A Computed Minibinder Against Helicobacter Dihydroneopterin Aldolase

The target is dihydroneopterin aldolase from Helicobacter, and the binder is a small helical protein.

Target sequence: MIFSIIIEKLEFETIIGILPLEREKTQKILVEGIFEYESQEFLDYVVLKDMIKNLFIKNQYLLLEDAIQDIAKHLKKHFSCLKSIEMSIKKLEILQDCIVGIKTKIIF

Starting binder sequence: QNILLKEELKGKSKEEILESFVIMSKAFIRQIKRIAESGDEGAEARAKRLMKIKAKHSKVYLEALKKQ

The two are predicted to dock like this:
């Protein structure tokens, strides 16, 4: 059987973006996702969540699109049972009048 | 993207714009290097995309320096 881990409301501060203010100060982001896997293996969702957060903190990505692609690669390498990743990243503070972000689905 | 960058640079001195340009360039070079050295499928295309974005943003910095 195939199951999905759901991550909602994963919020933390990190360096992300291409603007000078974004390189100089952390900003709050919201990460959410659905992580499809085969039920033959146990997938530890605490490890999954911590890997995502640690990758953001370590790599200080420039582009959200590159962040998702890099994170997907590292998660698949660590969790070979992953079938797909659907993930969104939103910048909560960069604009006064709206929240912007990116969402994509990657099938392995 | 370019609009937000232009707005941020308008309030900066020439020295501050140059400092931001160096910070931006170093960040792009680091990320391009990480992607190029990964060995991943599609890494070359992703690195080229970042190089194009870097070139575009560099022009915005240069234009802002001329206005000082």
């Amino acid at each position: 059987m195939i199951f999905s881990i759901i991550i909602e409301k994963l919020e933390f501060e990190t360096i992300i973006g291409i603007l000078p203010l974004e390189r100089e100060k952390t900003q709050k982001i919201l990460v959410e996702g659905i992580f499809e896997y085969e039920s033959q293996e146990f997938l530890d969702y605490v490890v999954l969540k911590d890997m995502i957060k640690n990758l953001f903190i370590k790599n200080q990505y420039l582009l959200l699109e590159d962040a998702i692609q890099d994170i997907a690669k590292h998660l698949k390498k660590h969790f070979s049972c992953l079938k797909s990743i659907e993930m969104s990243i939103k910048k909560l503070e960069i604009l006064q009048d709206c929240i912007v972000g990116i969402k994509t689905k990657i099938i392995f | 993207q370019n609009i937000l960058l232009k707005e941020e640079l308008k309030g900066k001195s020439k020295e501050e714009i140059l400092e931001s340009f160096v910070i931006m360039s170093k960040a792009f070079i680091r990320q391009i290097k990480r992607i190029a050295e990964s060995g991943d499928e599609g890494a070359e295309a992703r690195a080229k995309r970042l190089m194009k974005i870097k070139a575009k943003h560099s022009k915005v910095y240069l234009e802002a320096l001329k206005k000082q």

Every structure and every verdict on binding below was computed, and nothing was measured in the laboratory.

The first variant carried the substitution L5I, in the binder's first helix. Predicted affinity stayed essentially level, so the starting design remained the current lead. Leu5 had rested against the target's Pro20, and Ile5 did the same. The two side chains are isomers, equally greasy and equal in size, which probably explains why the exchange cost nothing. Nearby, the binder's Ser20 exchanged its contact with Pro20 for a hydrogen bond to the target's Glu24, and the binder's Phe28 lost its contact with Ile18.

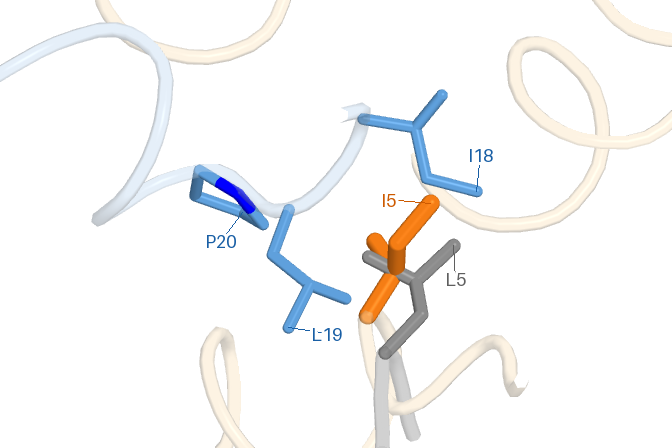
L5I in close-up, with the old side chain in gray, the new one in orange and the target's Ile18, Leu19 and Pro20 in blue. In every panel, a dashed line is a polar contact in that particular model; some don't hold up in repeat predictions, and the text doesn't count them.

The next variant changed the binder's first residue, in the loop ahead of helix 1: Q1H. The prediction separated it from the current lead by next to nothing, and the lead stayed in place. Gln1 had lain against the target's Ile18, whereas His1 made no lasting contact with the target. The loss of that contact without a penalty suggests that the binder's first residue contributes little.

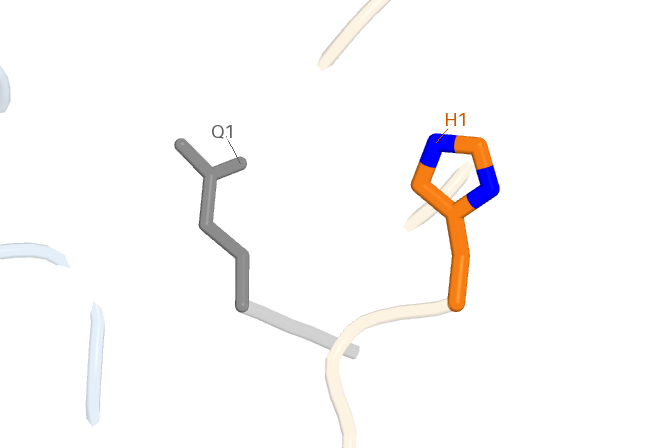
Q1H in close-up, with the old binder laid onto the new pose and no target residue close enough to be drawn.

I35V trimmed a side chain in the middle of the binder's second helix. This variant came out behind in the prediction and was not carried forward. Ile35 had only grazed the target's Asp66, and the shorter Val35 did not reach the target steadily. The binder's Arg46, on helix 3, also lost its contact with the target's Gln69. The smaller side chain may have given up useful bulk, though such a marginal contact explains the drop only in part.

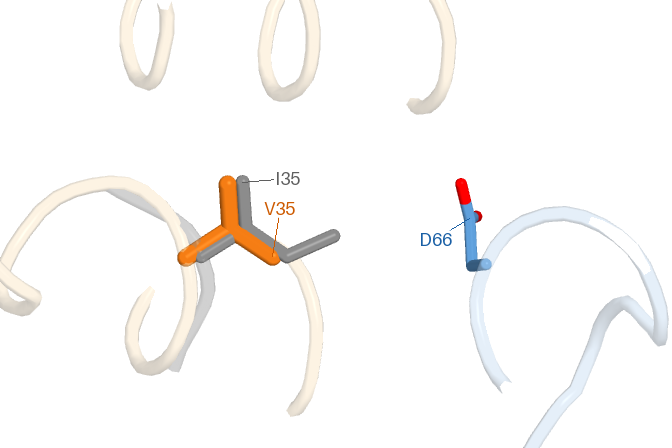
I35V in close-up, with the target's Asp66 drawn.

Two substitutions then came together: Q1S in the leading loop and F28R in helix 2. The modelled interface deteriorated badly, and the current lead was kept. Before the change, Gln1 touched the target's Ile18, while Phe28 sat against both Ile18 and Leu62. Afterwards, the prediction could not place either new side chain with any certainty. A charged arginine is a poor match for two greasy target residues, which is a likely reason for the fall. The harmless Q1H also draws suspicion towards position 28, but no variant tested F28R alone.

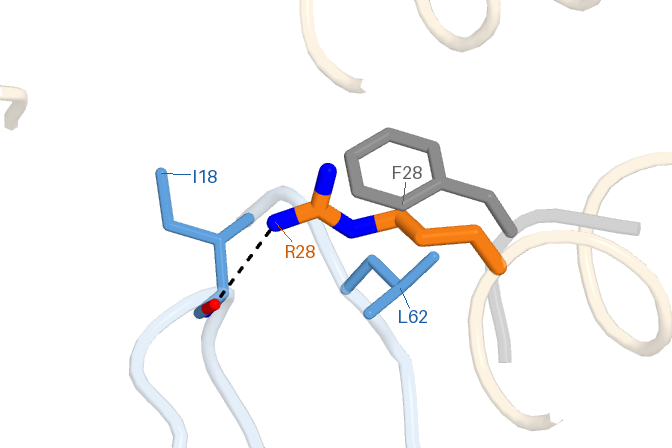
F28R in close-up, with the target's Ile18 and Leu62 drawn.

Q31N shortened a polar side chain in the binder's second helix while keeping its amide group. Predicted affinity increased, and this variant became the current lead. The Gln31 side chain had made hydrogen bonds to the backbone of the target's Asn59 and Gln60 and had rested on Leu62. Asn31 kept only the contact with Leu62. On paper that is a loss, so the listed contacts do not explain the gain.

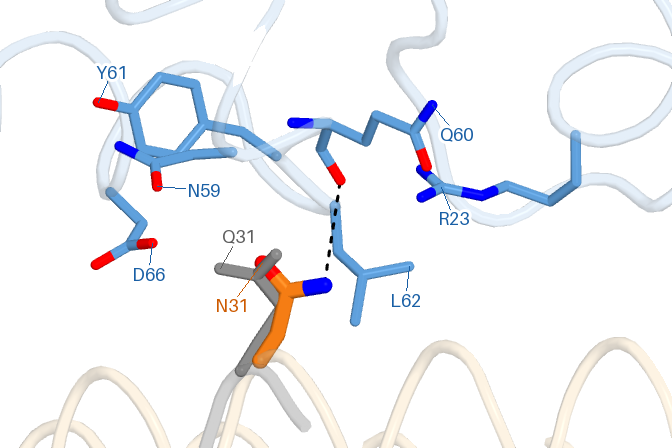
Q31N in close-up, with target residues including Asn59, Gln60 and Leu62 drawn.

With Asn31 in place, L4M was tried in the binder's first helix. Predicted affinity was about the same, and the lead did not change. Leu4 had been in contact with the target's Leu19; Met4 touched Leu19, Ile94 and Leu95. Both side chains are greasy and similar in size, which fits the even result. The wider set of contacts brought no predicted benefit.

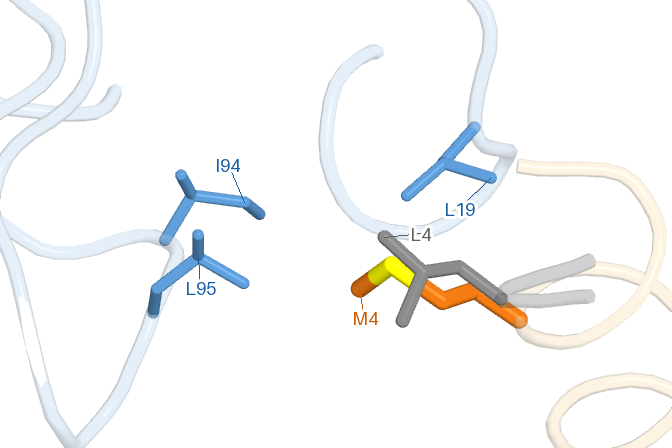
L4M in close-up, with the target's Leu19, Ile94 and Leu95 drawn.

M24R placed a positive charge in the binder's second helix. Predicted affinity decreased, and the substitution was dropped. Met24 had touched the target's Ile18, Leu19, Pro20 and Arg23. Arg24 kept Pro20 and formed a side-chain hydrogen bond to the backbone of Ile18, but its other contacts were gone. A charged group probably suits this largely greasy patch poorly, all the more with the target's own Arg23 close by.

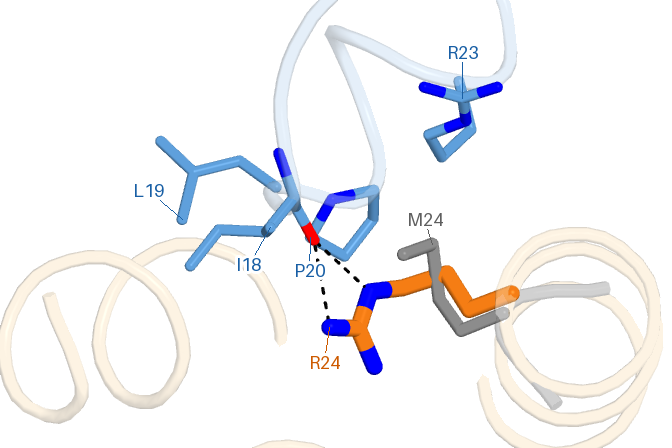
M24R in close-up, with the target's Ile18, Leu19, Pro20 and Arg23 drawn.

K54L replaced a charged residue with a greasy one on the binder's third helix. The variant came out behind in the prediction, leaving the lead as it was. Neither Lys54 nor Leu54 had a lasting contact with the target, so nothing at the site itself accounts for the drop. Elsewhere, the binder's Met24 lost its contacts with the target's Ile18, Leu19 and Pro20. The effect therefore appears to be indirect, and the contacts do not show how it arose.

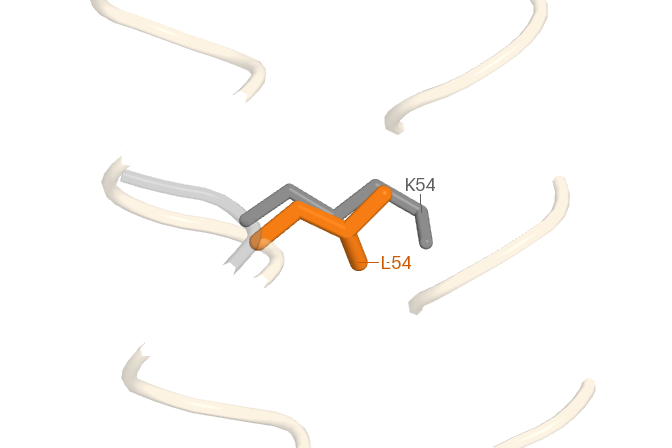
K54L in close-up, with no target residue close enough to be drawn.

The next variant paired S20V in the binder's second helix with L50F in its third. Its predicted affinity was lower, and neither substitution was kept. Ser20 had brushed the target's Pro20, and Val20 made fuller contact with it. Leu50 had touched the target's Leu62 and Leu63; Phe50 kept both and added Asp66. More contact thus went with a worse prediction, which the contacts leave unexplained, and the pair cannot show which substitution was responsible.

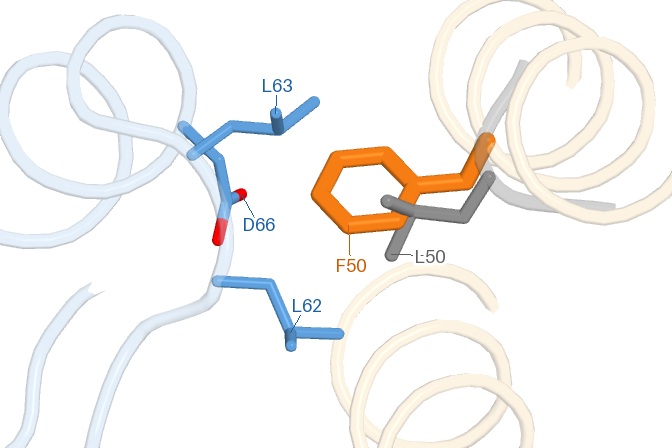
L50F in close-up, with the target's Leu62, Leu63 and Asp66 drawn.

M24V returned to position 24 in helix 2, this time with a smaller greasy side chain. The modelled interface improved, and Val24 joined Asn31 in the current lead. Met24 had reached the target's Ile18, Leu19, Pro20 and Arg23, while Val24 touched Pro20 alone. Around it, the binder's Ile23 gained contact with the target's Glu24, Ala27 with Arg23, and the binder's Tyr61 with Pro20. A compact, uncharged side chain may have let these neighbours settle closer.

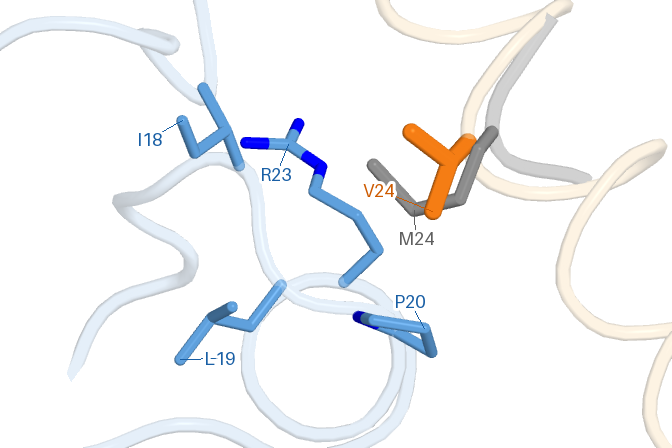
M24V in close-up, with the target's Ile18, Leu19, Pro20 and Arg23 drawn.

L50F was then tested by itself in the new lead. The prediction showed no real difference, and Leu50 was retained. As before, phenylalanine kept the contacts with the target's Leu62 and Leu63 and added Asp66. The binder's Arg30 gained a side-chain hydrogen bond to the backbone of Lys58, while its Ile53 lost Leu63. Both residues are greasy, which probably lets either one serve here. The result also casts some doubt on S20V in the earlier pair, though the background had changed in between.

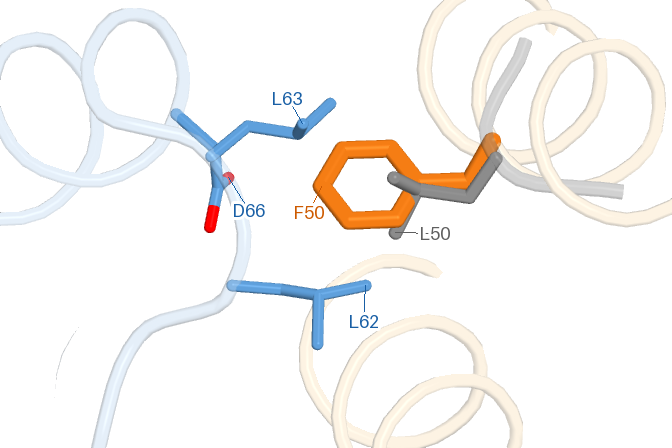
L50F in the newer lead in close-up, with the target's Leu62, Leu63 and Asp66 drawn.

S20D gave the binder's second helix a negative charge. Predicted affinity barely moved, and the lead stood. Ser20 had rested against the target's Pro20, and Asp20 did too, but it also sat near the target's Glu24. Two negative charges close together would normally be unfavourable, yet any such cost was too small to show in the prediction.

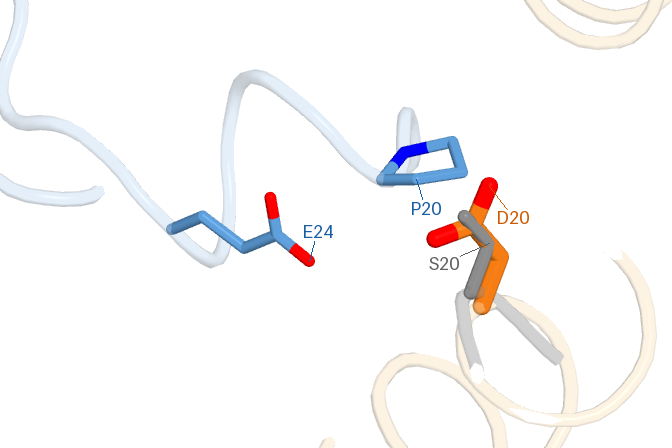
S20D in close-up, with the target's Pro20 and Glu24 drawn.

Another double variant joined A27S in helix 2 to R49L in helix 3. It fell far behind in the prediction, and both substitutions were discarded. Ala27 had rested against the target's Arg23, and Ser27 formed a hydrogen bond with that residue instead. Arg49 had held a salt bridge with the target's Glu65, whereas Leu49 made no lasting contact. Contacts from the binder's Leu4, Glu8 and Ser20 to the target were lost as well. The missing salt bridge is a plausible contributor, but the blame cannot be divided between the two.

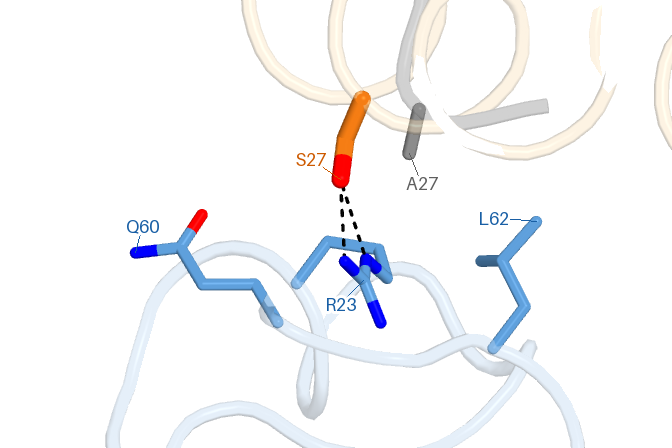
A27S in close-up, with the target's Arg23, Gln60 and Leu62 drawn.

K12S shortened a residue in the loop after the binder's first helix. The modelled interface deteriorated, and Lys12 was restored. That lysine had only skimmed the target's Pro20, and Ser12 did not hold any contact with the target. The shorter side chain probably lost what little reach there was, although so light a touch seems a thin explanation. The binder's Asp40 also moved away from the target's Asp70, which would not be expected to hurt.

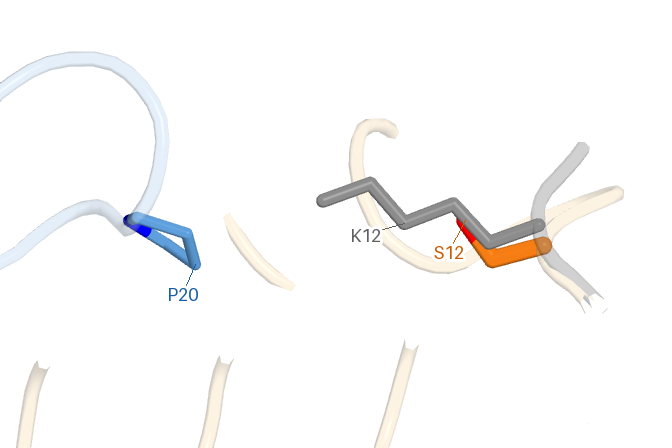
K12S in close-up, with the target's Pro20 drawn.

A27M put a much larger side chain at position 27 of helix 2. Predicted affinity was far lower, and the lead was unchanged. Ala27 had touched the target's Arg23; for Met27, the prediction gave no dependable placement. The likeliest reason is that the extra bulk did not fit. Size cannot account for the earlier failure involving A27S, however, since serine is nearly as small as alanine.

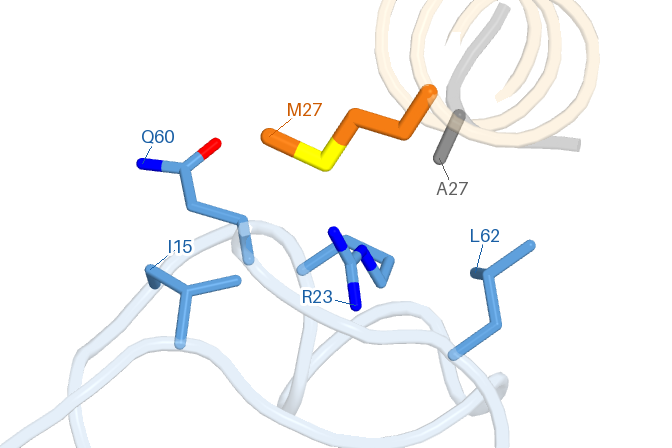
A27M in close-up, with the target's Ile15, Arg23, Gln60 and Leu62 drawn.

L4V shortened the greasy side chain at position 4 in the binder's first helix. This variant ended up behind the current lead in the prediction and was set aside. Leu4 had touched the target's Leu19 and Leu95, but Val4 reached only Leu19. The binder's Ile53 also lost its contact with Leu63. Valine is smaller, and losing Leu95 probably mattered; methionine, which kept both contacts, had been tolerated here.

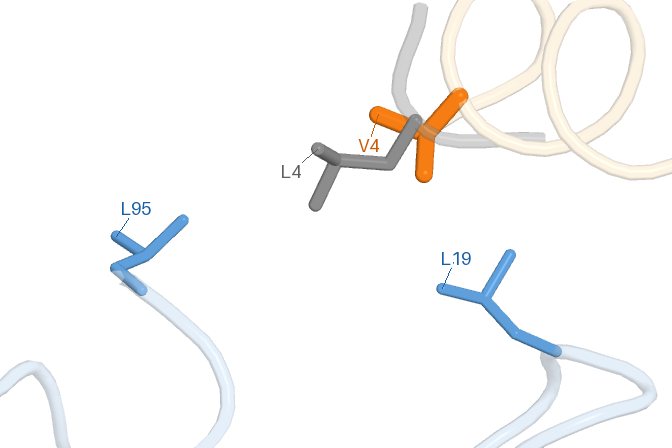
L4V in close-up, with the target's Leu19 and Leu95 drawn.

I23L in helix 2 and I53R in helix 3 were introduced together. Predicted affinity was higher, and both were carried forward into a new lead. Ile23 had touched the target's Glu24, while Leu23 touched Arg23 and Glu24. Arg53 kept the contact that Ile53 had made with Leu63. The binder's Arg46 gained contact with Asp70, and its His57 side chain formed a hydrogen bond to the backbone of Ile18, whereas Arg49 lost its salt bridge with Glu65. The added positive charge may suit a target surface that carries several acidic residues, but the two substitutions were never separated.

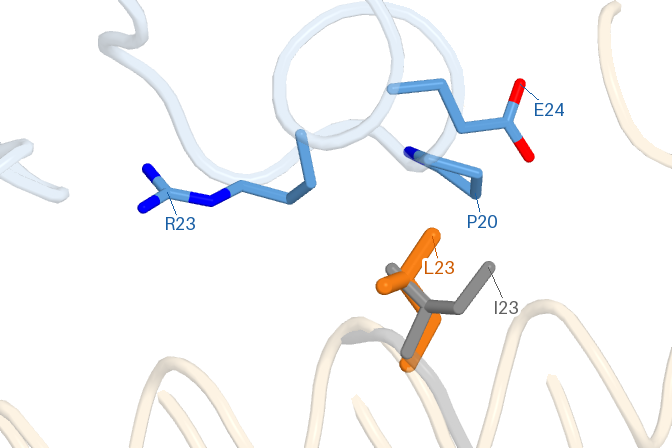
I23L in close-up, with the target's Pro20, Arg23 and Glu24 drawn.

K33E in helix 2 and M51Q in helix 3 were also made as a pair. The prediction rated this variant level with the lead, which was left unaltered. None of the old or new side chains made a lasting contact with the target. That probably explains why even a reversal of charge at position 33 had no visible effect.

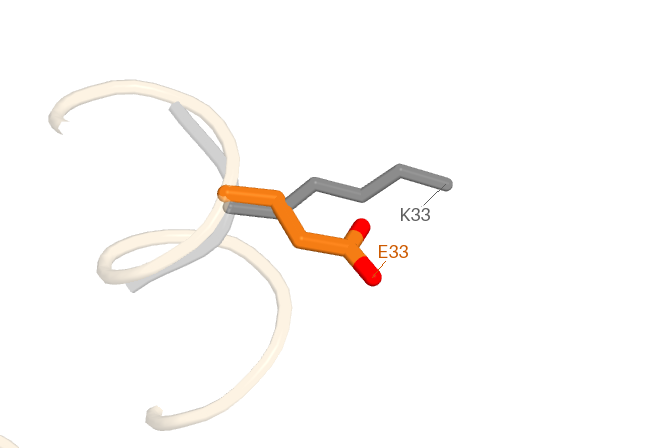
K33E in close-up, with no target residue close enough to be drawn.

The best design overall was therefore the one carrying Q31N, M24V, I23L and I53R, and its predicted affinity was far higher than that of the starting design.

Final binder sequence: QNILLKEELKGKSKEEILESFVLVSKAFIRNIKRIAESGDEGAEARAKRLMKRKAKHSKVYLEALKKQ

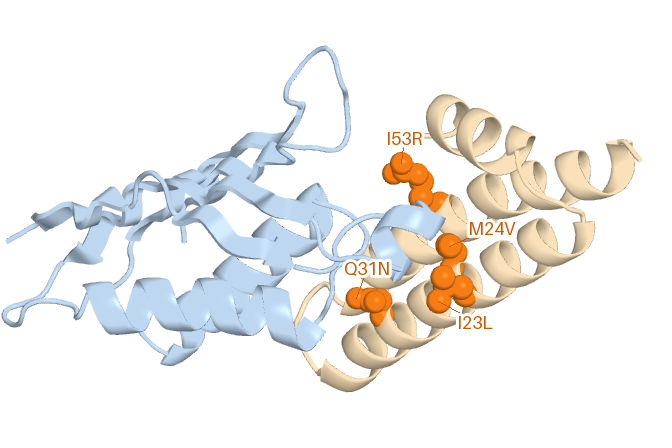
The whole final complex, with the target in pale blue, the binder in pale orange and the side chains that differ from the start shown as orange spheres.

What the predictions favor for this target is a greasy core with charged partners around it. On the binder's first helix, Leu4 covers the target's Leu19 and Leu95, and Leu5 covers Leu19 and Pro20. Position 4 accepted methionine but not the shorter valine, and position 5 accepted isoleucine. On the second helix, Phe28 lies against Ile18 and Leu62. An aromatic residue looks like the safer choice there, although its replacement by arginine was tested only alongside another change. On the third helix, Leu50 meets Leu63, and phenylalanine served equally well when tried alone.

Position 24 favors a compact greasy residue: valine was predicted to be better than methionine, and arginine worse. Position 27, beside the target's Arg23, is best left as alanine. Methionine was strongly disfavored, and serine appeared only in a double variant that did badly. At position 31, asparagine was preferred to glutamine for reasons the contacts do not reveal.

The charged partners should answer the target's own charges. In the final model, the binder's Arg34 pairs with Asp70, Arg46 with Asp66 and Asp70, and Asp40 with Lys77. These residues were never varied, so their importance is inferred from the model alone. Leu23 and Arg53 are favored as a pair, with their separate shares unknown.

The main things to avoid are charge in the greasy patch around Ile18, Leu19 and Pro20, and extra bulk at position 27. Contact alone is an unreliable guide: Lys12, Ile35 and Lys54 touched the target little or not at all, yet changing any of them lowered the predicted affinity. Positions 1 and 20 tolerated some single changes, as did positions 33 and 51 when changed together, which makes them the freer places to vary.